Shaping a nanobody against a bacterial dehydratase

The target was a putative pterin-4-alpha-carbinolamine dehydratase from bacteria, with this sequence: MTTELLSDEQIATALQDLPDWTRSGDEISRTVQAESFPAAIALVDRVAEAAERAGHHPDIDIRWRTVTFTLSTHSAGGLTGRDIDLARQIDELAR

The starting design was a nanobody of 124 residues: QVQLQESGGGLVQAGGSLRLSCAASEHADSIKLMGWFRQAPGKEREFVAAIFWSGGDTYYADSVKGRFTISRDNAKRTQYLQMSSLKPEDTAVYYCAALIRHRGGGSSYSALYWGQGTQVTVSS

Here is the predicted structure of the unmutated complex.
């Protein structure tokens, strides 16, 4: 199933509801500082499960208890609704 | 596709030692970290230890600090958990975990993989 690229206006509108996410070119990212390293790993574990269910995966960088999630749909050449949907799920899991 | 092969579990007396191993398949091109989680019957899965692949930094749950040592052999894509001064409370199924970054065509993503688990039983 093909997912269409979002326009710059669509992305800006979506990010109004995702204040912890930052756009850089064709990517969006969020950095989360967990209370502890085990909490950081637990967050990564929950996000990985959501990504598998969605069939769409972030790039994940973890430095001690600081976790950065980066989303893009490289096959489409930018950002799609799949990136926005997974960003929302990550926000729910990170609260 | 990535597979994790655990070994080294078994039955040991309290105060004894065991060494767990976990090897990632050759498709694991860019391991970010590997580690161990454990789950005792009726309890939630809990973190035990992790090792970051590039720098070799290690982290341990408080309950195992000073008793367990995690290490890696980059060439074999293998991590090891040396378990010493084992207690009955350490009895659990131990799961290997690996966070692996996949790259291709100018893109990347990360996936978390789990092994099948290996039983560790510590008798009093």
């Amino acid at each position: 199933m093909t997912t269409e690229l979002l326009s710059d206006e669509q992305i800006a509108t979506a990010l109004q509801d995702l204040p912890d996410w930052t756009r850089s070119g064709d990517e969006i990212s969020r950095t989360v500082q967990a209370e502890s390293f085990p909490a950081a790993i637990a967050l990564v574990d929950r996000v990985a499960e959501a990504a598998e269910r969605a069939g769409h995966h972030p790039d994940i960088d973890i430095r001690w208890r600081t976790v950065t999630f980066t989303l893009s749909t490289h096959s489409a050449g930018g950002l799609t609704g799949r990136d926005i949907d997974l960003a929302r799920q990550i926000d729910e899991l990170a609260r | 596709q990535v597979q994790l092969q655990e070994s080294g579990g078994g039955l040991v007396q309290a105060g004894g030692s065991l060494r767990l191993s976990c090897a990632a398949s050759e498709h694991a091109d860019s391991i970010k970290l590997m580690g161990w989680f454990r789950q005792a019957p009726g309890k939630e899965r809990e973190f035990v230890a992790a090792i970051f692949w590039s720098g070799g930094d290690t982290y341990y749950a408080d309950s195992v600090k000073g008793r367990f040592t995690i290490s890696r052999d980059n060439a074999k894509r293998t991590q090891y958990l040396q378990m010493s001064s084992l207690k009955p409370e350490d009895t659990a199924v131990y799961y290997c975990a690996a966070l692996i970054r996949h790259r291709g065509g100018g893109s990347s993503y990360s996936a978390l993989y789990w092994g099948q688990g290996t039983q560790v039983t510590v008798s009093s």

In the starting model, the nanobody's framework lay against a target helix, covering F37, P38, I41 and D45. Its CDR2 loop reached the target's F37, I62 and W64, while CDR3 ran along the target's H57 to I60, where a loop leads into a strand. Residues are numbered sequentially along each chain, without an antibody numbering scheme.

All structures and outcomes here were computed by structure prediction, and none was measured. Each design was built from, and compared with, the best one so far, called the parent. Every replacement was in the nanobody.

The first design, L112E, replaced a CDR3 leucine that rested on D45 and A48 of the target helix. In the computational screen, it was predicted to weaken binding greatly. No reliable pose emerged. Glutamate probably suffered both from losing a nonpolar contact and from bringing negative charge up to the target's D45.

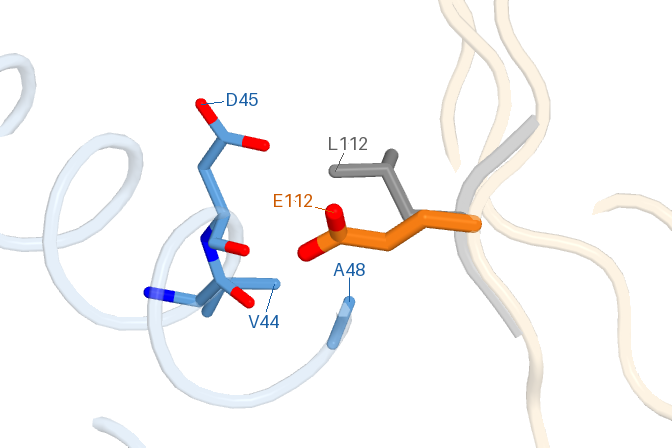
L112E laid onto the parent's pose, with the old side chain in gray, the new one in orange and the target's V44, D45 and A48 in blue. Each close-up shows one of several predicted models, with close polar atoms joined by dashes; the text counts only contacts that most of the models share.

R103T changed a CDR3 arginine that had no consistent contact with the target. Relative to the parent, the modelled association was about the same. Threonine found no lasting partner either, which suggests that this position contributed little in this setting. The arginine stayed.

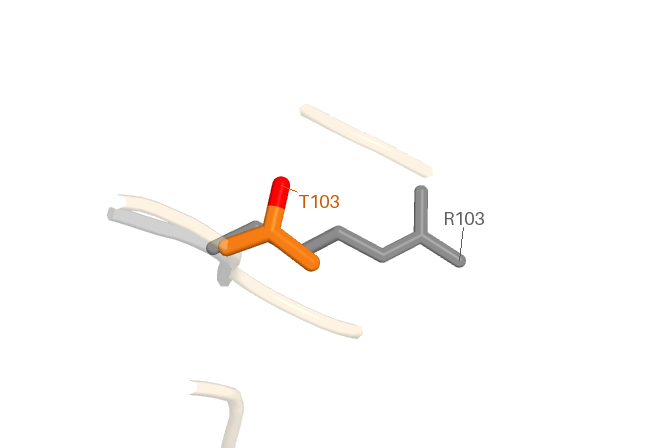
R103T, with no target residue close enough to be drawn.

S108R replaced a CDR3 serine that hydrogen bonded to the target's D59. This variant looked like a better binder than the parent in the prediction. Arginine lay against D59 and formed salt bridges with it and the target's E27, while the backbone of the nanobody's G106 gained a hydrogen bond to the target's H74. A long, positive side chain seems well suited to this acidic patch. The design became the parent.

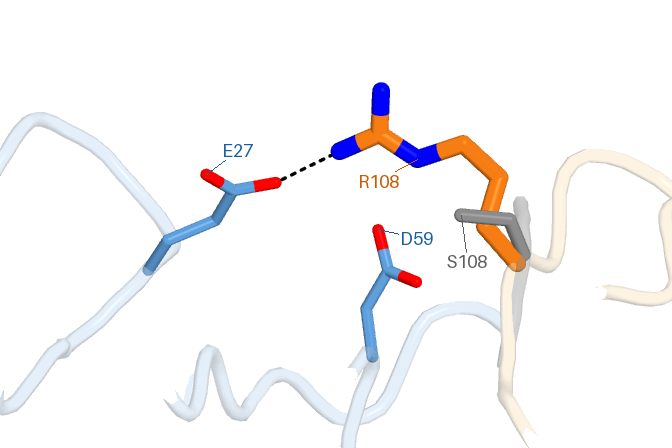
S108R beside the target's E27 and D59.

A50Y changed a CDR2 alanine that sat against the target's F37. Binding was predicted to be far looser than the parent's, and the complex could not be placed with confidence. With the nanobody's F47 and F52 already around that phenylalanine, there was probably no room for another ring.

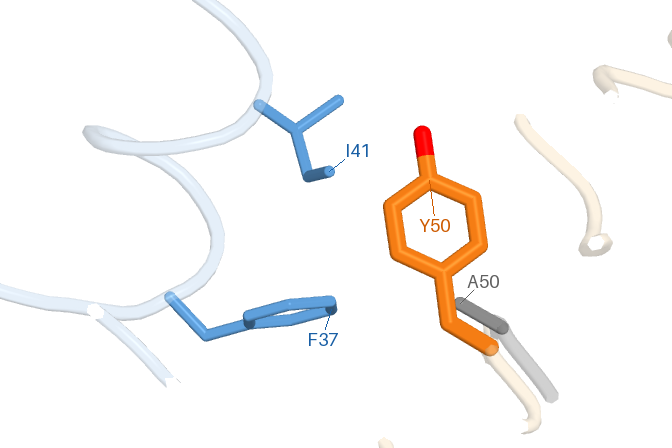
A50Y near the target's F37 and I41.

Y59S+L112Y replaced both a CDR2 tyrosine lying on the target's F37 and W64 and the leucine on the target's D45. The screen predicted a large loss of binding. There was no dependable pose to inspect. One replacement removed an aromatic ring and the other added one, and this design alone could not separate their effects.

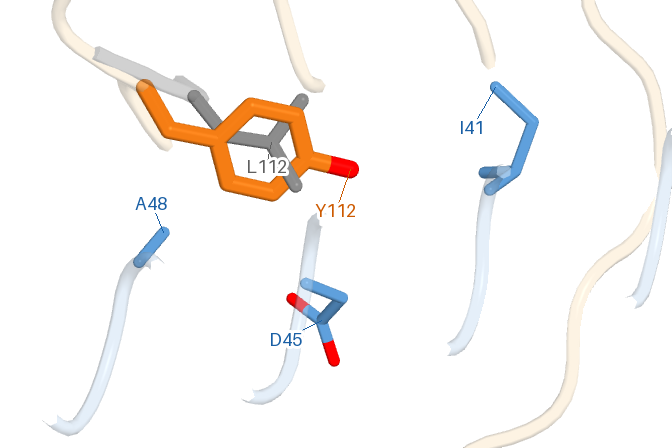
L112Y, from Y59S+L112Y, near the target's I41, D45 and A48.

S110D+L112V paired a shorter side chain at 112, against the target's D45, with a change to a well-connected CDR3 serine. S110 hydrogen bonded to the target's D59 and to the backbone of P58 and I60. Compared with the parent, the predicted association was much weaker, with no convincing pose. Aspartate may have been repelled by D59, and valine may have fallen short of the helix, but neither was tested alone.

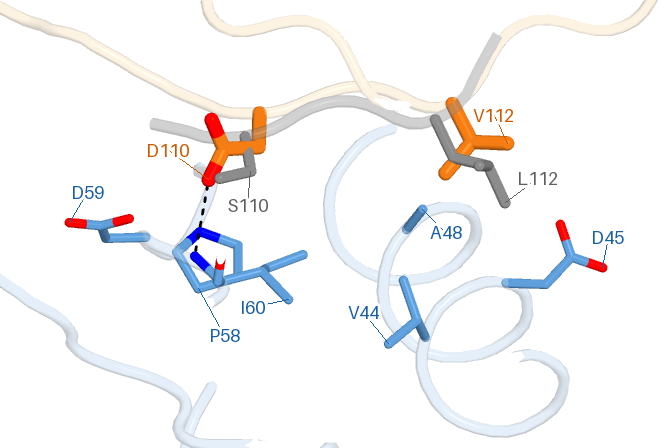
S110D+L112V with the target's V44, D45, A48 and P58 to I60.

Y59G removed the CDR2 tyrosine side chain that covered the target's F37 and W64. The modelled variant looked like a stronger binder than the parent. Glycine only grazed those residues, but the nanobody's F52 and D57 now settled against W64, although its W114 lost a hydrogen bond to the target's D45. Removing the ring may have let CDR2 fit more closely around the tryptophan, so a contact is not necessarily a benefit. Y59G was carried forward with S108R.

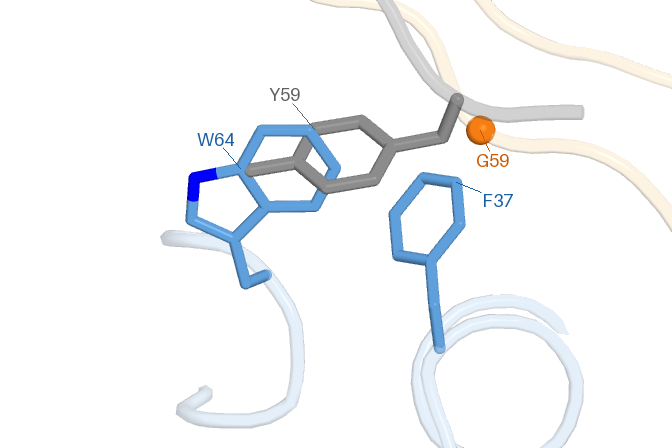
Y59G beside the target's F37 and W64.

K32Y+L112N replaced a CDR1 lysine, by now only brushing the target's D61, and the leucine on the target's D45 and A48. The expected result was far looser binding than the parent's. No trustworthy pose was found. A polar asparagine may have been a poor substitute for leucine on the helix, though the tyrosine could also have contributed.

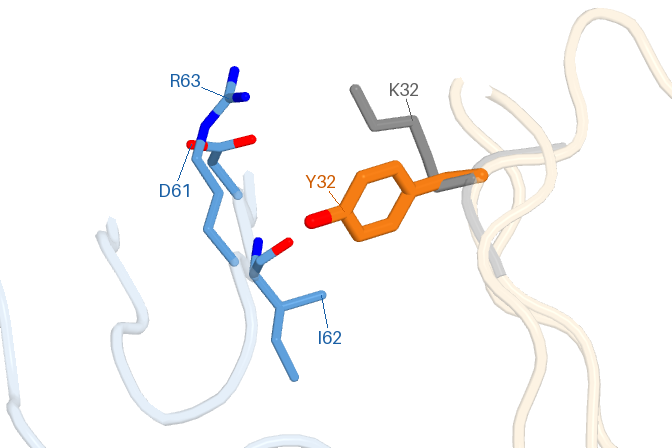
K32Y, from K32Y+L112N, laid onto the parent's pose near the target's D61, I62 and R63.

L99Y changed a CDR3 leucine that leaned on the target's V44. In the screen, it was predicted to weaken binding sharply, and the pose became uncertain. The leucine sat where the target's helix meets its strand, a nonpolar spot that was probably too tight for a rigid ring tipped with a hydroxyl.

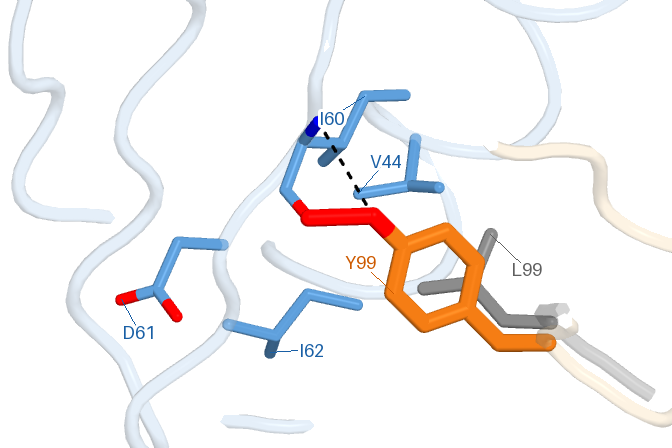
L99Y near the target's V44 and I60 to I62.

L112Y was then tried alone, in place of the leucine on the target's D45 and A48. Relative to the parent, it greatly weakened the computed association. Tyrosine still touched both residues, but the nanobody shifted on the target, apparently to accommodate the larger side chain. This replacement could therefore have been enough to explain the result of Y59S+L112Y.

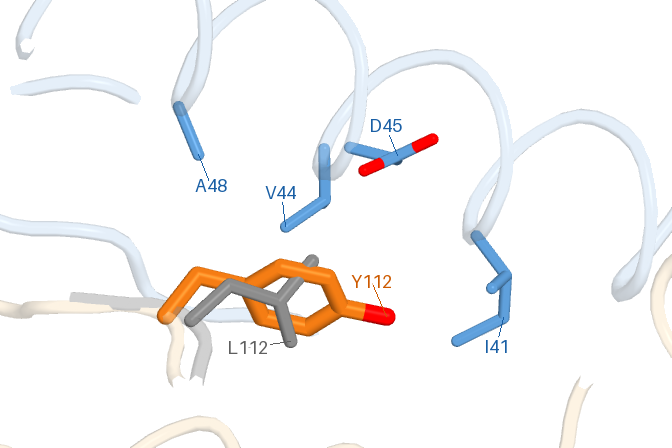
L112Y beside the target's I41, V44, D45 and A48.

T58W+Y109K replaced a CDR2 threonine that just skimmed the target's W64 and a CDR3 tyrosine resting on the target's H57. The prediction made this variant look like a much worse binder than the parent. It had no well-defined pose. Lysine would lack the flat face that tyrosine offered the histidine, and tryptophan might crowd CDR2, so either could have been responsible.

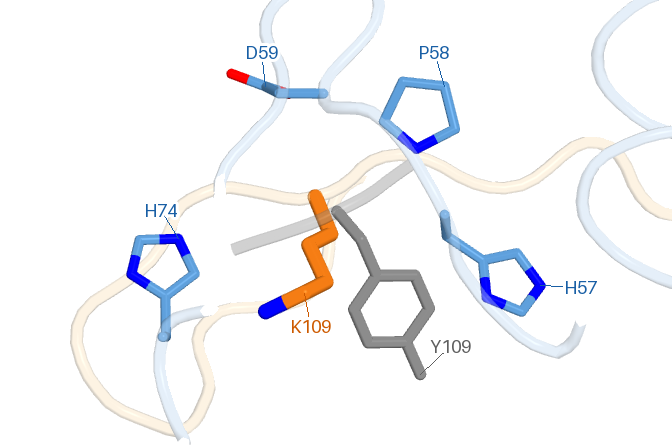
Y109K, from T58W+Y109K, laid onto the parent's pose near the target's H57, P58, D59 and H74.

S107T added a methyl group to a CDR3 serine that touched the target's H74. Binding was predicted to be on par with the parent's. Threonine kept the same contact, so the methyl seemed to find room without finding anything useful to do. Serine was retained.

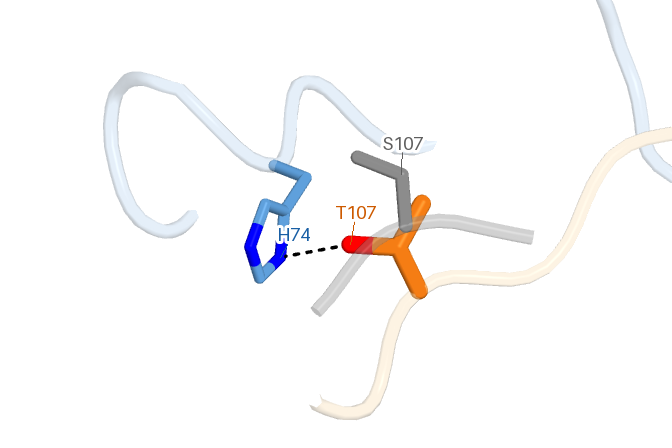
S107T beside the target's H74.

K32H+S54R replaced the CDR1 lysine at the fringe of the target's D61 and a CDR2 serine with no regular target contact. The screen predicted a large gain in binding. H32 nestled against the target's I62 and hydrogen bonded to its backbone. The nanobody's L99 also reached I62, and its R101 gained contact with D61 and a hydrogen bond to the backbone of I60.

R54 still had no settled partner. A compact histidine may have helped the loops close on the target's strand, but an indirect effect of the arginine could not be excluded. Both replacements entered the parent.

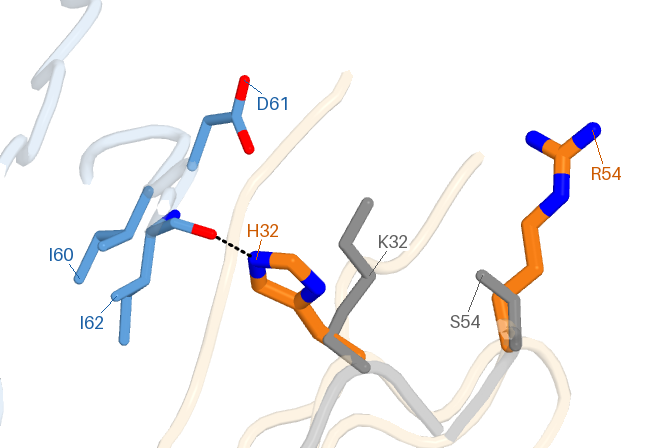
K32H+S54R with the target's I60, D61 and I62.

R101Q changed the CDR3 arginine that now formed salt bridges with the target's D59 and D61 and hydrogen bonded to the backbone of I60. Against the parent, the modelled association was essentially unchanged. Glutamine kept the backbone hydrogen bond, and the nanobody's R103 took up a salt bridge with D59, which may have offset the missing charge. The parent kept R101.

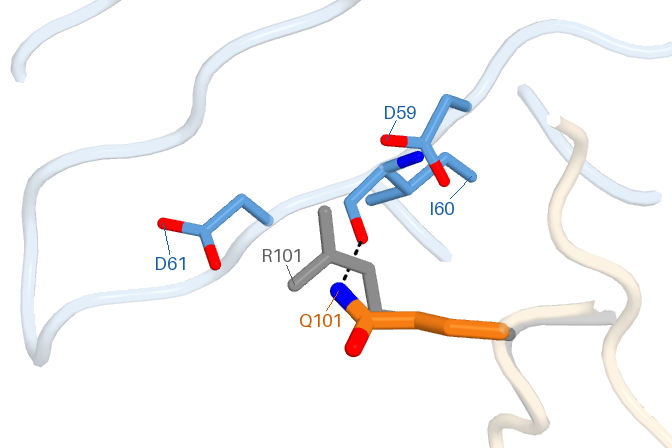
R101Q beside the target's D59, I60 and D61.

L112I swapped the leucine on the target's D45 and A48 for its isomer. The variant looked neither better nor worse than the parent in predicted binding. Isoleucine held on to A48 but not D45, and the nanobody's L99 lost touch with the target's V44. Matching leucine's size and nonpolar character was apparently enough, though it gave no reason to switch.

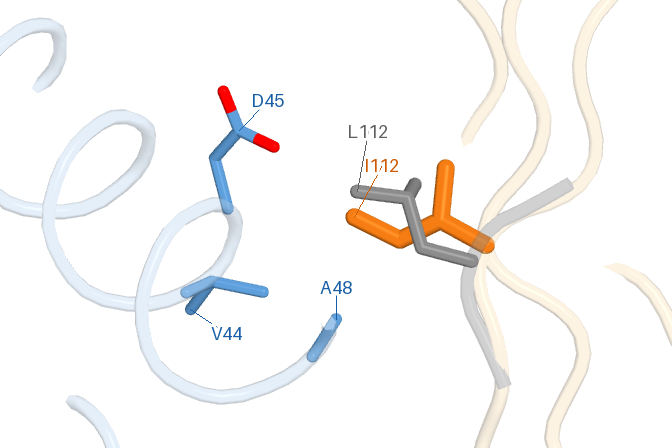
L112I beside the target's V44, D45 and A48.

R108G+S110T replaced the arginine paired with the target's D59 and the serine bonded along the target's P58 to I60. Binding was expected to be looser than the parent's. T110 preserved the serine's contacts, and the backbone of G108 and the nanobody's S107 hydrogen bonded to the target's H74. However, the salt bridge from 108 was gone, and the nanobody's L99 came away from the target's I60 and I62. Losing arginine is a plausible cause, given the result of S108R, but threonine may have shared in it.

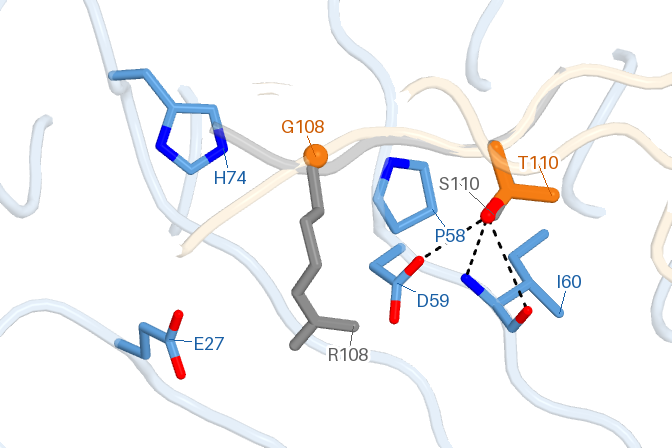
R108G+S110T with the target's E27, P58, D59, I60 and H74.

L33D replaced a CDR1 leucine that made only glancing contact with the target's F37, I41 and I62. In the screen, it was predicted to weaken binding severely, leaving no credible pose. Such light contacts hardly explain the size of the loss. Aspartate may have been costly to bury beside this nonpolar patch, or it may have disturbed the loop.

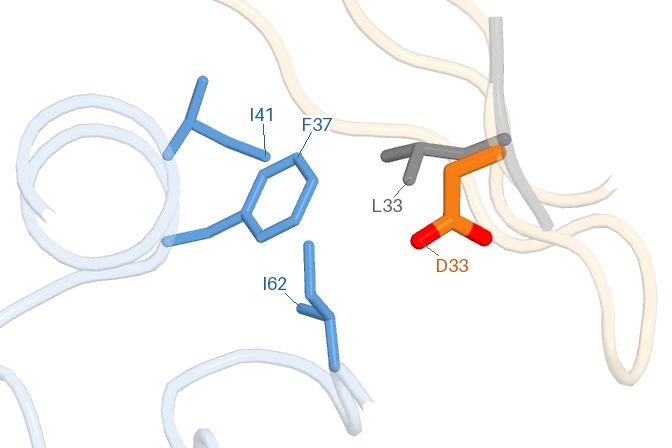
L33D laid onto the parent's pose near the target's F37, I41 and I62.

The best design overall was the one reached with K32H+S54R, carrying K32H+S54R+Y59G+S108R in all. It had a confidently modelled interface and was predicted to bind far better than the start. Its sequence was: QVQLQESGGGLVQAGGSLRLSCAASEHADSIHLMGWFRQAPGKEREFVAAIFWRGGDTGYADSVKGRFTISRDNAKRTQYLQMSSLKPEDTAVYYCAALIRHRGGGSRYSALYWGQGTQVTVSS

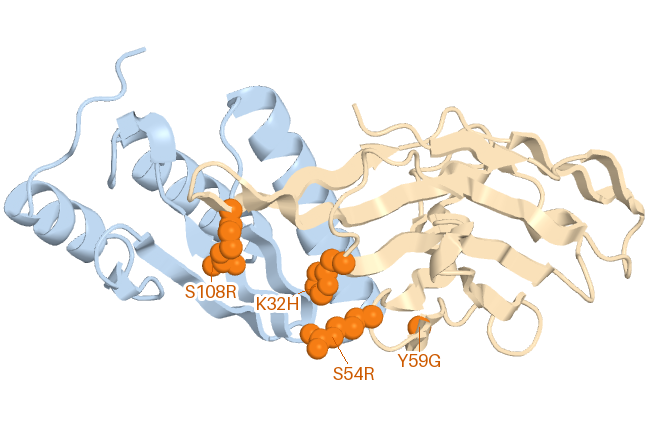
The final complex, with the target in pale blue, the nanobody in pale orange and the side chains that differ from the start as orange spheres.

The predictions favored a close nonpolar fit over the target's F37, I41, V44, I60, I62 and W64. The nanobody supplied it with aromatic rings at 37, 47 and 52, a small alanine at 50 and leucine at 99, with glycine preferred to tyrosine at 59. On the target's D45 and A48, position 112 did best with leucine or isoleucine. The nanobody's R45 and W114 also met D45, though neither was varied.

Along the target's acidic strand, the predictions favored hydrogen bonds to the backbone and positive charge near D59. Serine at the nanobody's 110, arginine or glutamine at 101 and histidine at 32 provided the backbone bonds, the histidine having arrived together with R54. Arginine at 108 provided the charge. At the edge, the nanobody's Y109 covered the target's H57, and serine or threonine served at 107 against H74.

What the predictions argued against was tyrosine in the tight spots at the nanobody's 50, 99 and 112, and acidic side chains at 33 and 112. Aspartate at 110 and lysine at 109 also deserve caution, although each was seen only alongside another replacement.